# Side-chain swaps in a nanobody against nucleoside 2-deoxyribosyltransferase

How does a binder hold a surface that is partly greasy and partly polar? This site on a nucleoside 2-deoxyribosyltransferase from Pseudomonadota combines helices bearing aromatic and aliphatic side chains with loops rich in asparagine, serine and threonine. A partner has to cover the nonpolar parts while compensating any polar groups it takes away from water. All structures and binding effects here come from computation, not from experiment.

The target sequence: MRRIYLAGPMTGLPQLNFPAFHAEAARLRALGYDVVNPAELNPNPNTSWQTCMRVDIRELVTCDAVAMLPGWTSSHGATLEHACAVQCGMEVVLASNILSPRQELGAERAEVCHA

The starting binder, a 121-residue nanobody: QVQLQESGGGLVQAGGSLRLSCAASGRIISKYIMGWYRQAPGKERELVATIFTNGFTLYADSVRGRFTIARDNAKNTVYLQMNSLNPEDTAVYYCNAFDPDAPPRDPYEYWGQGTQVTVSS

The predicted pose of the binder on its target:
Amino acid sequence: MRRIYLAGPMTGLPQLNFPAFHAEAARLRALGYDVVNPAELNPNPNTSWQTCMRVDIRELVTCDAVAMLPGWTSSHGATLEHACAVQCGMEVVLASNILSPRQELGAERAEVCHA
Amino acid sequence: QVQLQESGGGLVQAGGSLRLSCAASGRIISKYIMGWYRQAPGKERELVATIFTNGFTLYADSVRGRFTIARDNAKNTVYLQMNSLNPEDTAVYYCNAFDPDAPPRDPYEYWGQGTQVTVSS
């Protein structure tokens, strides 16, 4: 799991829930993951939900995994993205369960060999 | 602009069935993503079934295989057929209409008042 798409509720939440998306993206990036953050993809507040979803789905399918933010089960967009990821064979996880740094293959092998 | 009225809730024994209806007025529902949500006491509201504008449907894992959402455009009505009910399905069920093409400054979703479903063991 290297490239992660963030999925979660936006519509109807304060500030479109952007603070939660940005905070989680920052946290996962600090752990070494390549994060696709929908709040960064669609910065124009005048763009319709359907247009945003087209952009989001295009980026989603380039990712290795989708990480689900709290409240995603109540969002039409997030539940659609979840279904897409499952049907496309992507890894699906709760964002809160991603606690360990992304491991680079070479670095991990070096630690094992010389510990 | 869209007014939603749920009906069909009530008390049913476990294993039973109910059919909820959501009659819409004001606008044609075929342009909307239609959903059924439920909220049990002390719990967050959750989306249990969705029918998209092209007829594609999605279900929460907890209801998949037991619940069916359907749309009747001629009656401007959305249904939720609930089979094999268990006490964990007890909740207020809300109909939702979501406009996927609404301009950002326009209303984008509408809610019904809710209908109570109670499943006794």

Numbering runs sequentially along each chain and follows no antibody scheme. Every swap is in the binder, and each mutant is built on and compared with the current lead, initially the starting sequence.

## CDR contacts with the target's helices

Pro100Phe, in CDR3, is predicted to diminish binding. The proline rests against the target's Trp49 and Gln50. The mutant yields no reliable model of the complex, so its contacts are unknown. Phenylalanine adds bulk and removes proline's restraint on the backbone, and either change could unsettle the loop.

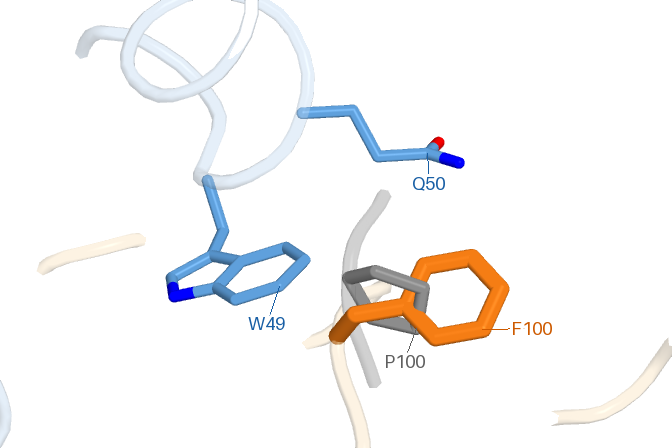
Pro100Phe beside Trp49 and Gln50, with the old side chain in gray, the new one in orange and target residues in blue, as in all the close-ups. Here and below, any dashes link polar atoms that lie close in one sampled model; the text counts only contacts that most of the models share.

Ile33Leu, in CDR1, comes out behind in the prediction. Isoleucine touches both Trp49 and His76 of the target, whereas the leucine mutant cannot be placed with confidence. The two side chains are isomers, which suggests that the position of the branch matters against these rings.

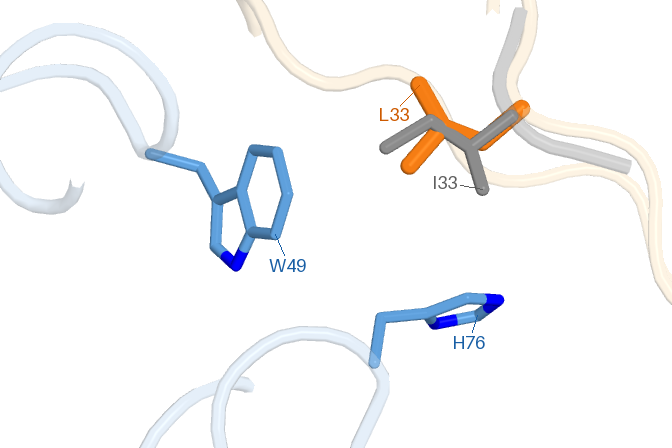
Ile33Leu with the target's Trp49 and His76.

With Leu58Thr, in CDR2, predicted affinity decreases. The original side chain makes a leucine-to-leucine contact with the target's Leu80. Threonine is shorter and carries a hydroxyl, plausibly a poor match for that partner, although the mutant's pose is too uncertain to inspect.

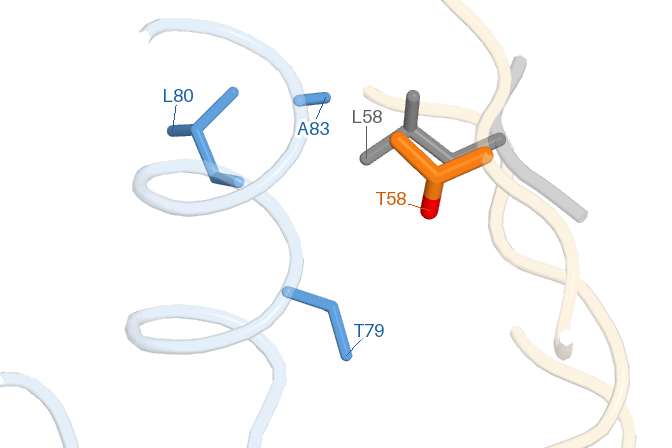
Leu58Thr near the target's Thr79, Leu80 and Ala83.

Phe52Ile, also in CDR2, is inferior by the score. The phenyl ring lies against the same target Leu80, and no trustworthy binding mode emerges without it. Isoleucine is still hydrophobic, so the ring's reach or flat face may be what is missing.

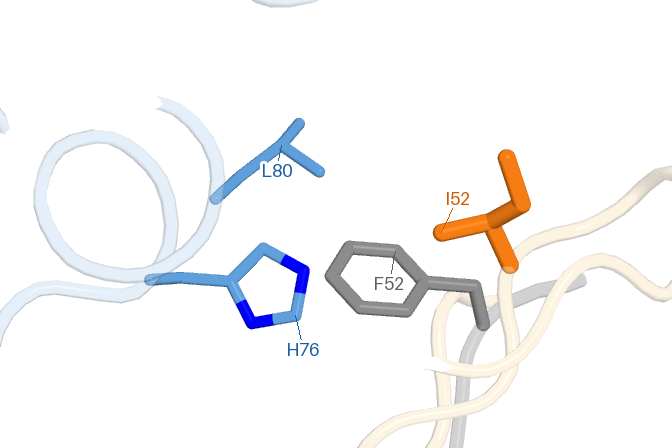
Phe52Ile with the target's His76 and Leu80.

Leu58Val is predicted to diminish binding. Again the model does not settle on an arrangement. Valine resembles threonine without the hydroxyl, so polarity alone is unlikely to explain the earlier loss; both may be too short to cover the target's Leu80. The starting sequence remains the current lead.

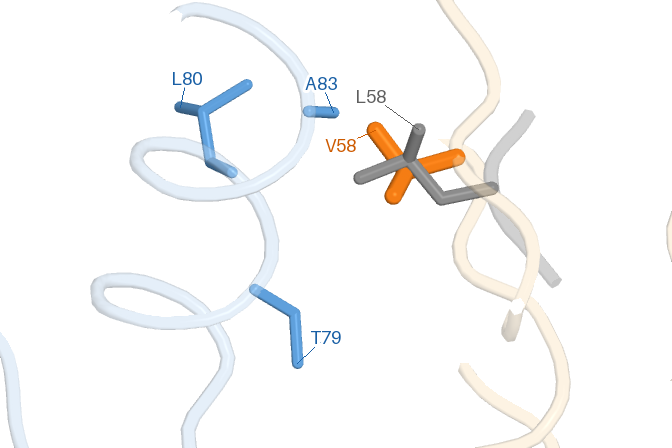
Leu58Val near the target's Thr79, Leu80 and Ala83.

## CDR3 between the target's loops and Trp49

With Pro104Arg, in CDR3, predicted affinity increases sharply. Proline merely leans on the target's Pro45 and Asn46. Arginine lies against the target's Leu16, Trp49 and Cys52 and hydrogen-bonds to the backbone of Asn42, Asn44 and Thr47, while its own main chain pairs with those of Pro45 and Thr47.

The chemistry appears well matched: arginine has a nonpolar stem for packing and a guanidinium tip that can donate to backbone carbonyls. Replacing proline also frees a backbone NH. Nearby, the binder's Pro103 gains contact with the target's Asn46, and Arg105 gains packing and a main-chain hydrogen bond with Pro45. The binder's Tyr108 gives up its contact with the target's Thr11 and its bond to the Gly12 backbone. This mutant becomes the current lead.

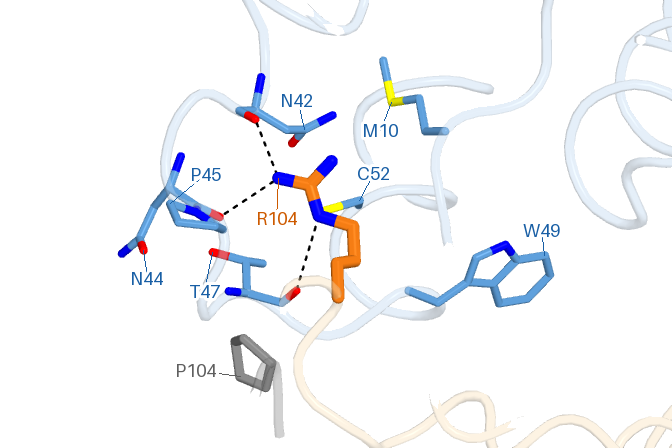
Pro104Arg, with the old binder laid onto the new pose, among the target's Met10, Asn42, Asn44, Pro45, Thr47, Trp49 and Cys52.

Phe98Leu, in CDR3, is predicted to boost binding. Phenylalanine touches the target's Thr11, Trp49 and His76, and leucine keeps only Trp49 and His76. New hydrogen bonds run from the binder's Tyr108 to Thr11, from Arg104 to Thr47 and from the Pro100 backbone to Ser48, while Pro100 loses its main-chain bond with Trp49. The smaller side chain may let the loop seat itself better. The current lead now carries Pro104Arg/Phe98Leu.

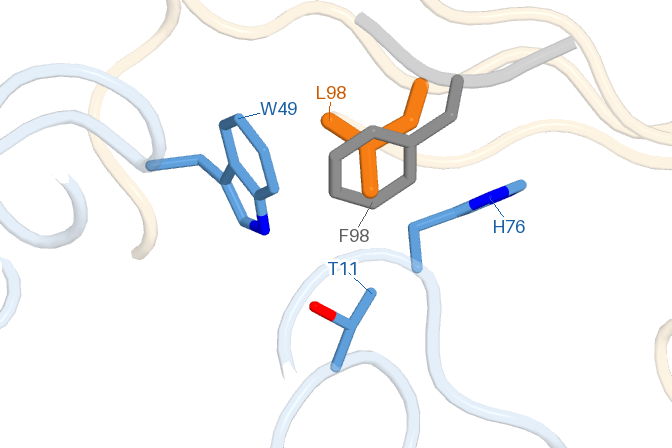
Phe98Leu with the target's Thr11, Trp49 and His76.

## CDR2 at Leu80 and CDR3 at Pro45

Phe52Val comes out far behind in the prediction. Valine makes no lasting contact with the target, giving up the ring's hold on Leu80. The framework shifts too: the binder's Tyr37 and Arg45 lose their hydrogen bonds to the target's Ser74, and Leu47 loses Ser74 while picking up Thr79. Together with the isoleucine result, this suggests that the ring helps position the wider binding face.

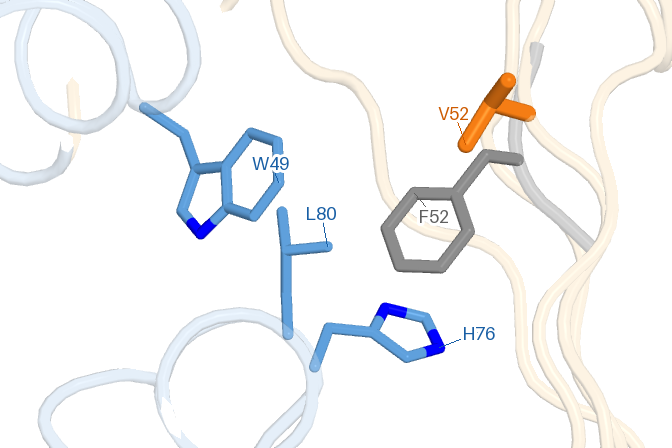
Phe52Val with the target's Trp49, His76 and Leu80.

Arg105Lys, in CDR3, leaves predicted affinity essentially unchanged. Lysine keeps the main-chain hydrogen bond with the target's Pro45 and the packing against Pro45 and Asn46, but drops arginine's hydrogen bond to Asn46. That bond appears dispensable when the replacement is also long, flexible and positive. The current lead keeps arginine.

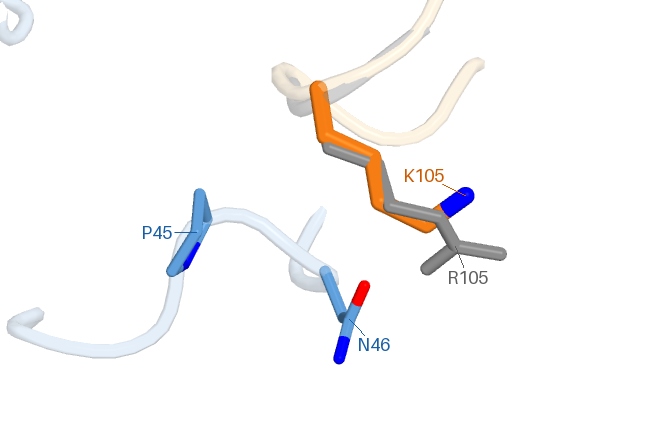
Arg105Lys beside the target's Pro45 and Asn46.

Leu58Met is inferior by the score. In the current lead, leucine touches the target's Thr79 as well as Leu80, and methionine reaches both. The only contact lost is elsewhere, between the binder's Arg104 and the target's Trp49, so the local contacts do not explain the result. A flexible, unbranched chain may simply fit less snugly.

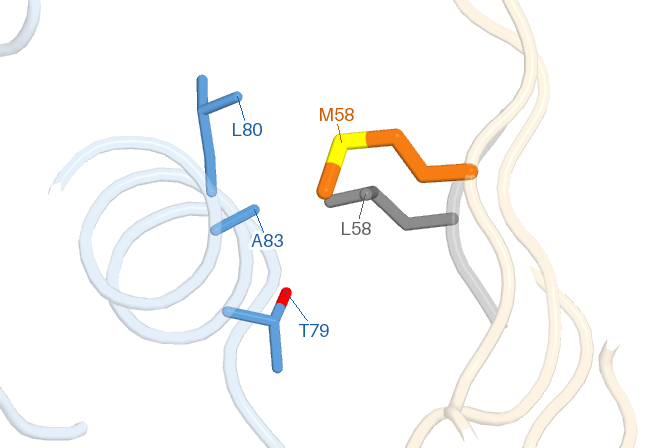
Leu58Met near the target's Thr79, Leu80 and Ala83.

For Leu58Pro, predicted affinity decreases steeply. Proline has no consistent contact with the target, leaving Thr79 and Leu80 without this partner, and its ring may distort the binder's backbone. The binder's Arg104 loses a hydrogen bond to the target's Thr47 and its contact with Trp49. New contacts from the binder's Tyr37 to His76, Leu47 to Thr79 and Pro100 to the Trp49 backbone evidently do not compensate.

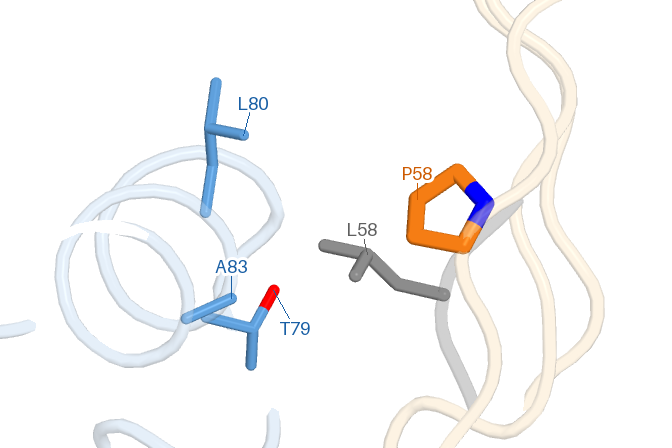
Leu58Pro near the target's Thr79, Leu80 and Ala83.

## CDR3 along the target's Asn42 to Trp49 stretch

Arg104Leu is predicted to diminish binding. Leucine preserves the main-chain pairing with the target's Pro45 and Thr47 and still touches Leu16, Ser48 and Trp49. It misses Cys52, however, and cannot make arginine's side-chain hydrogen bonds to Asn42, Asn44 and Thr47. The binder's Tyr108 also trades its bond to the target's Thr11 for one to the Gly12 backbone and leaves Trp49, while Glu109 leaves Thr11. Leucine seems to stand in for arginine's stem but not its tip.

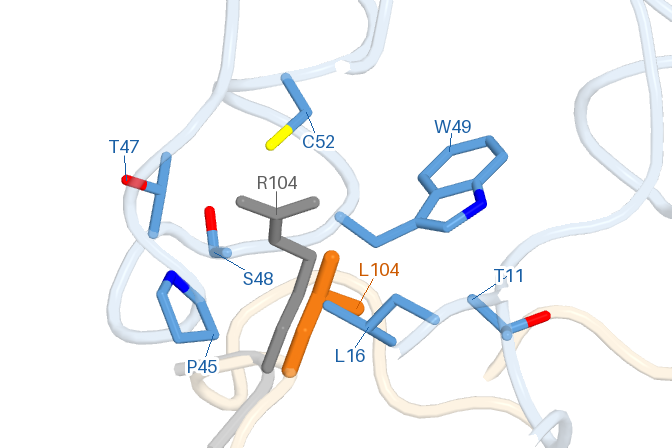
Arg104Leu among the target's Thr11, Leu16, Pro45, Thr47, Ser48, Trp49 and Cys52.

Arg104Asp is markedly inferior by the score. Aspartate only grazes the target's Pro45, Thr47, Ser48 and Trp49, and even the main-chain pairing disappears. The binder's Pro100, Arg105 and Tyr108 lose interactions with the target's Ser48, Asn46 and Thr11, respectively. A short carboxylate offers little nonpolar surface and cannot donate to carbonyls, which probably explains why it fares worse than leucine.

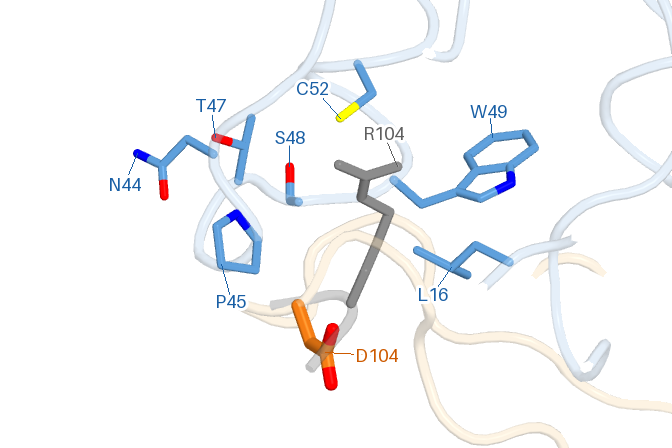
Arg104Asp among the target's Leu16, Asn44, Pro45, Thr47, Ser48, Trp49 and Cys52.

With Pro103Tyr, in CDR3, the mutant falls far behind in the prediction. Tyrosine touches the target's Asn46 just as proline does, but neighboring Arg104 loses its hydrogen bonds to the backbone of the target's Asn44 and Thr47. The binder's Pro100 also lets go of Ser48, while Ala102 gains a main-chain bond with Trp49. Proline's likely role is to shape the loop so that the arginine points the right way.

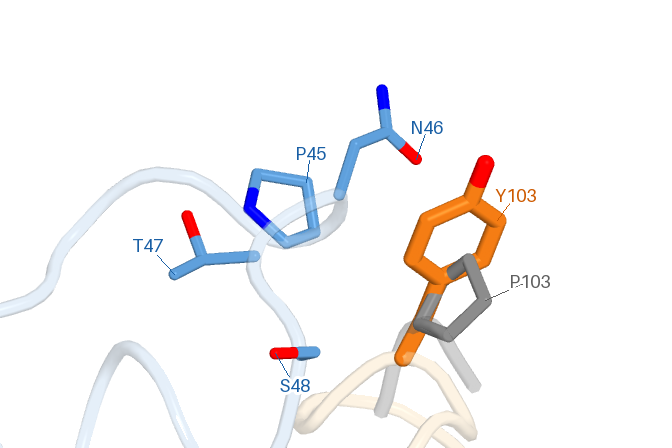
Pro103Tyr beside the target's Pro45, Asn46, Thr47 and Ser48.

Tyr108Leu, in CDR3, comes out about level in the prediction. Leucine retains the packing against the target's Thr11 and Trp49 but has no hydroxyl to bond with Thr11. The binder's Pro100 loses its bond to the target's Ser48, and Arg104 loses a bond to Thr47 and its contact with Ser48. Nonpolar coverage seems sufficient here, and not every modelled hydrogen bond appears to matter. Tyrosine stays in the current lead.

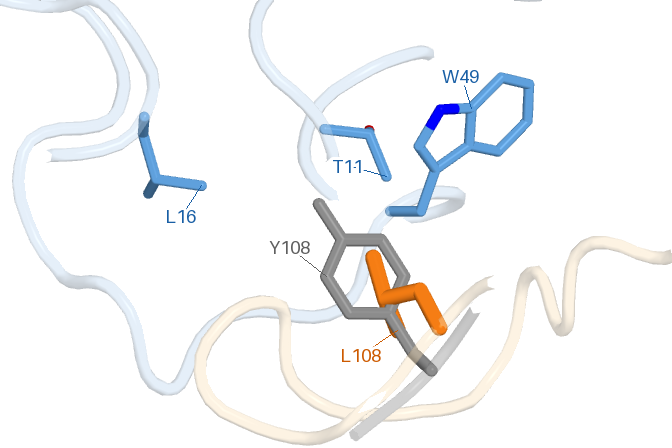
Tyr108Leu with the target's Thr11, Leu16 and Trp49.

Arg105His is predicted to diminish binding greatly. Histidine reproduces arginine's contacts with the target's Pro45 and Asn46, hydrogen bonds included, so those offer no explanation. Next door, Arg104 loses a bond to the target's Thr47 and its contact with Trp49. Since lysine is tolerated, a short, mostly neutral ring may lack the charge or flexibility that suits this position.

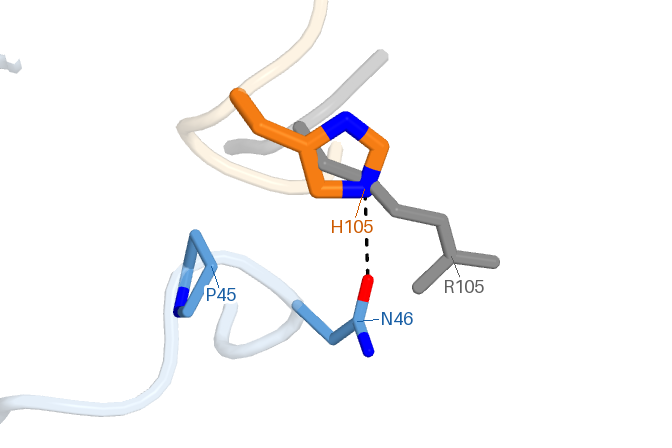
Arg105His beside the target's Pro45 and Asn46.

With Ala102Glu, in CDR3, predicted affinity decreases. Alanine only brushes the target's Thr47, Ser48 and Trp49, and glutamate is similarly distant from Ser48 and Trp49. The binder's Pro100 exchanges its bond to the target's Ser48 for a main-chain bond with Trp49, and Arg104 loses a bond to Thr47. Similar losses are tolerated in Tyr108Leu, so the cause is unclear; the added charge or bulk may affect the loop's shape.

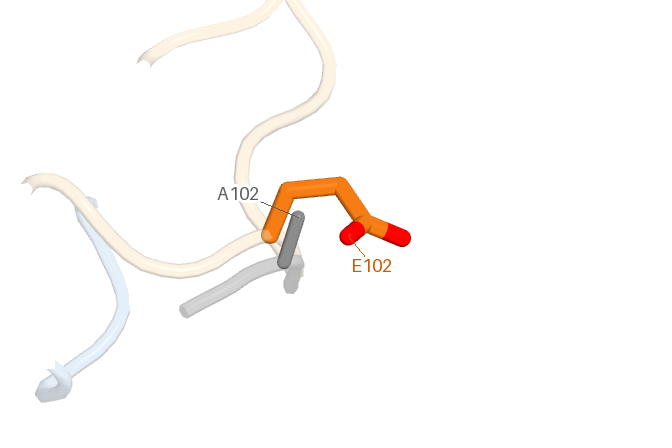
Ala102Glu, with no target residue close enough to be drawn.

Leu98Ile is inferior by the score. Leucine touches the target's Trp49 and His76, whereas isoleucine keeps only His76. The binder's Tyr108 also loses Trp49, although Pro100 gains a main-chain bond with it. Leucine appears to have the shape to span the two rings without phenylalanine's bulk.

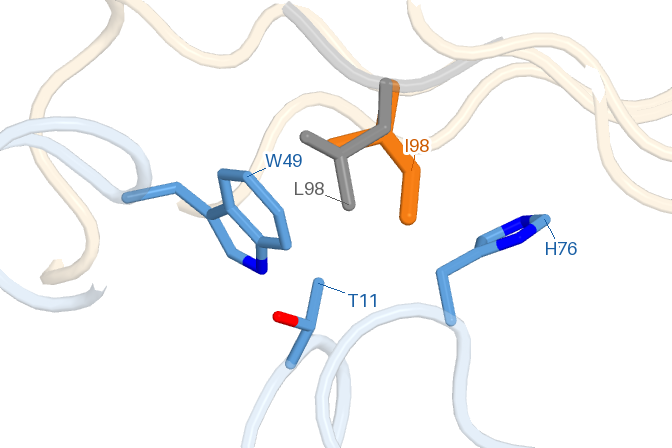
Leu98Ile with the target's Thr11, Trp49 and His76.

## The whole interface

The best design overall is Pro104Arg/Phe98Leu. It comes out far ahead of the starting nanobody in the prediction, and its modelled interface carries moderate confidence.

Its sequence: QVQLQESGGGLVQAGGSLRLSCAASGRIISKYIMGWYRQAPGKERELVATIFTNGFTLYADSVRGRFTIARDNAKNTVYLQMNSLNPEDTAVYYCNALDPDAPRRDPYEYWGQGTQVTVSS

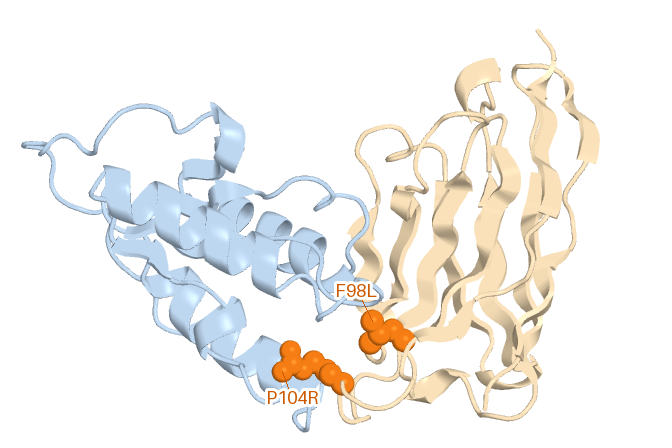
The whole final complex, with the target in pale blue, the binder in pale orange and the side chains that differ from the start as orange spheres.

## What this target wants from a binder

Above all, the predictions favor a long hydrogen-bond donor at binder position 104. Arginine there meets the backbone of the target's Asn42 to Thr47 loop while lying against Leu16, Trp49 and Cys52. Its preferred surroundings are proline at 100 and 103, alanine over glutamate at 102, and arginine or lysine at 105.

On the target's helices, the predictions favor particular nonpolar shapes: the binder's Ile33 and Leu98 against Trp49 and His76, Phe52 against Leu80, and Leu58 against Thr79 and Leu80. Binder position 108 accepts either tyrosine or leucine. The binder's Tyr37, Arg45, Leu47, Thr50 and Asn96 complete the modelled interface around the target's Ser74 and His76, but no mutant tests them.

The predictions argue against acidic residues at binder positions 102 and 104, aromatic rings in place of the prolines at 100 and 103, histidine at 105, and smaller side chains at 52 or 58. Even swaps that look conservative, such as exchanging leucine and isoleucine at 33 or 98, lower predicted affinity, so this site appears to select for shape as well as hydrophobicity.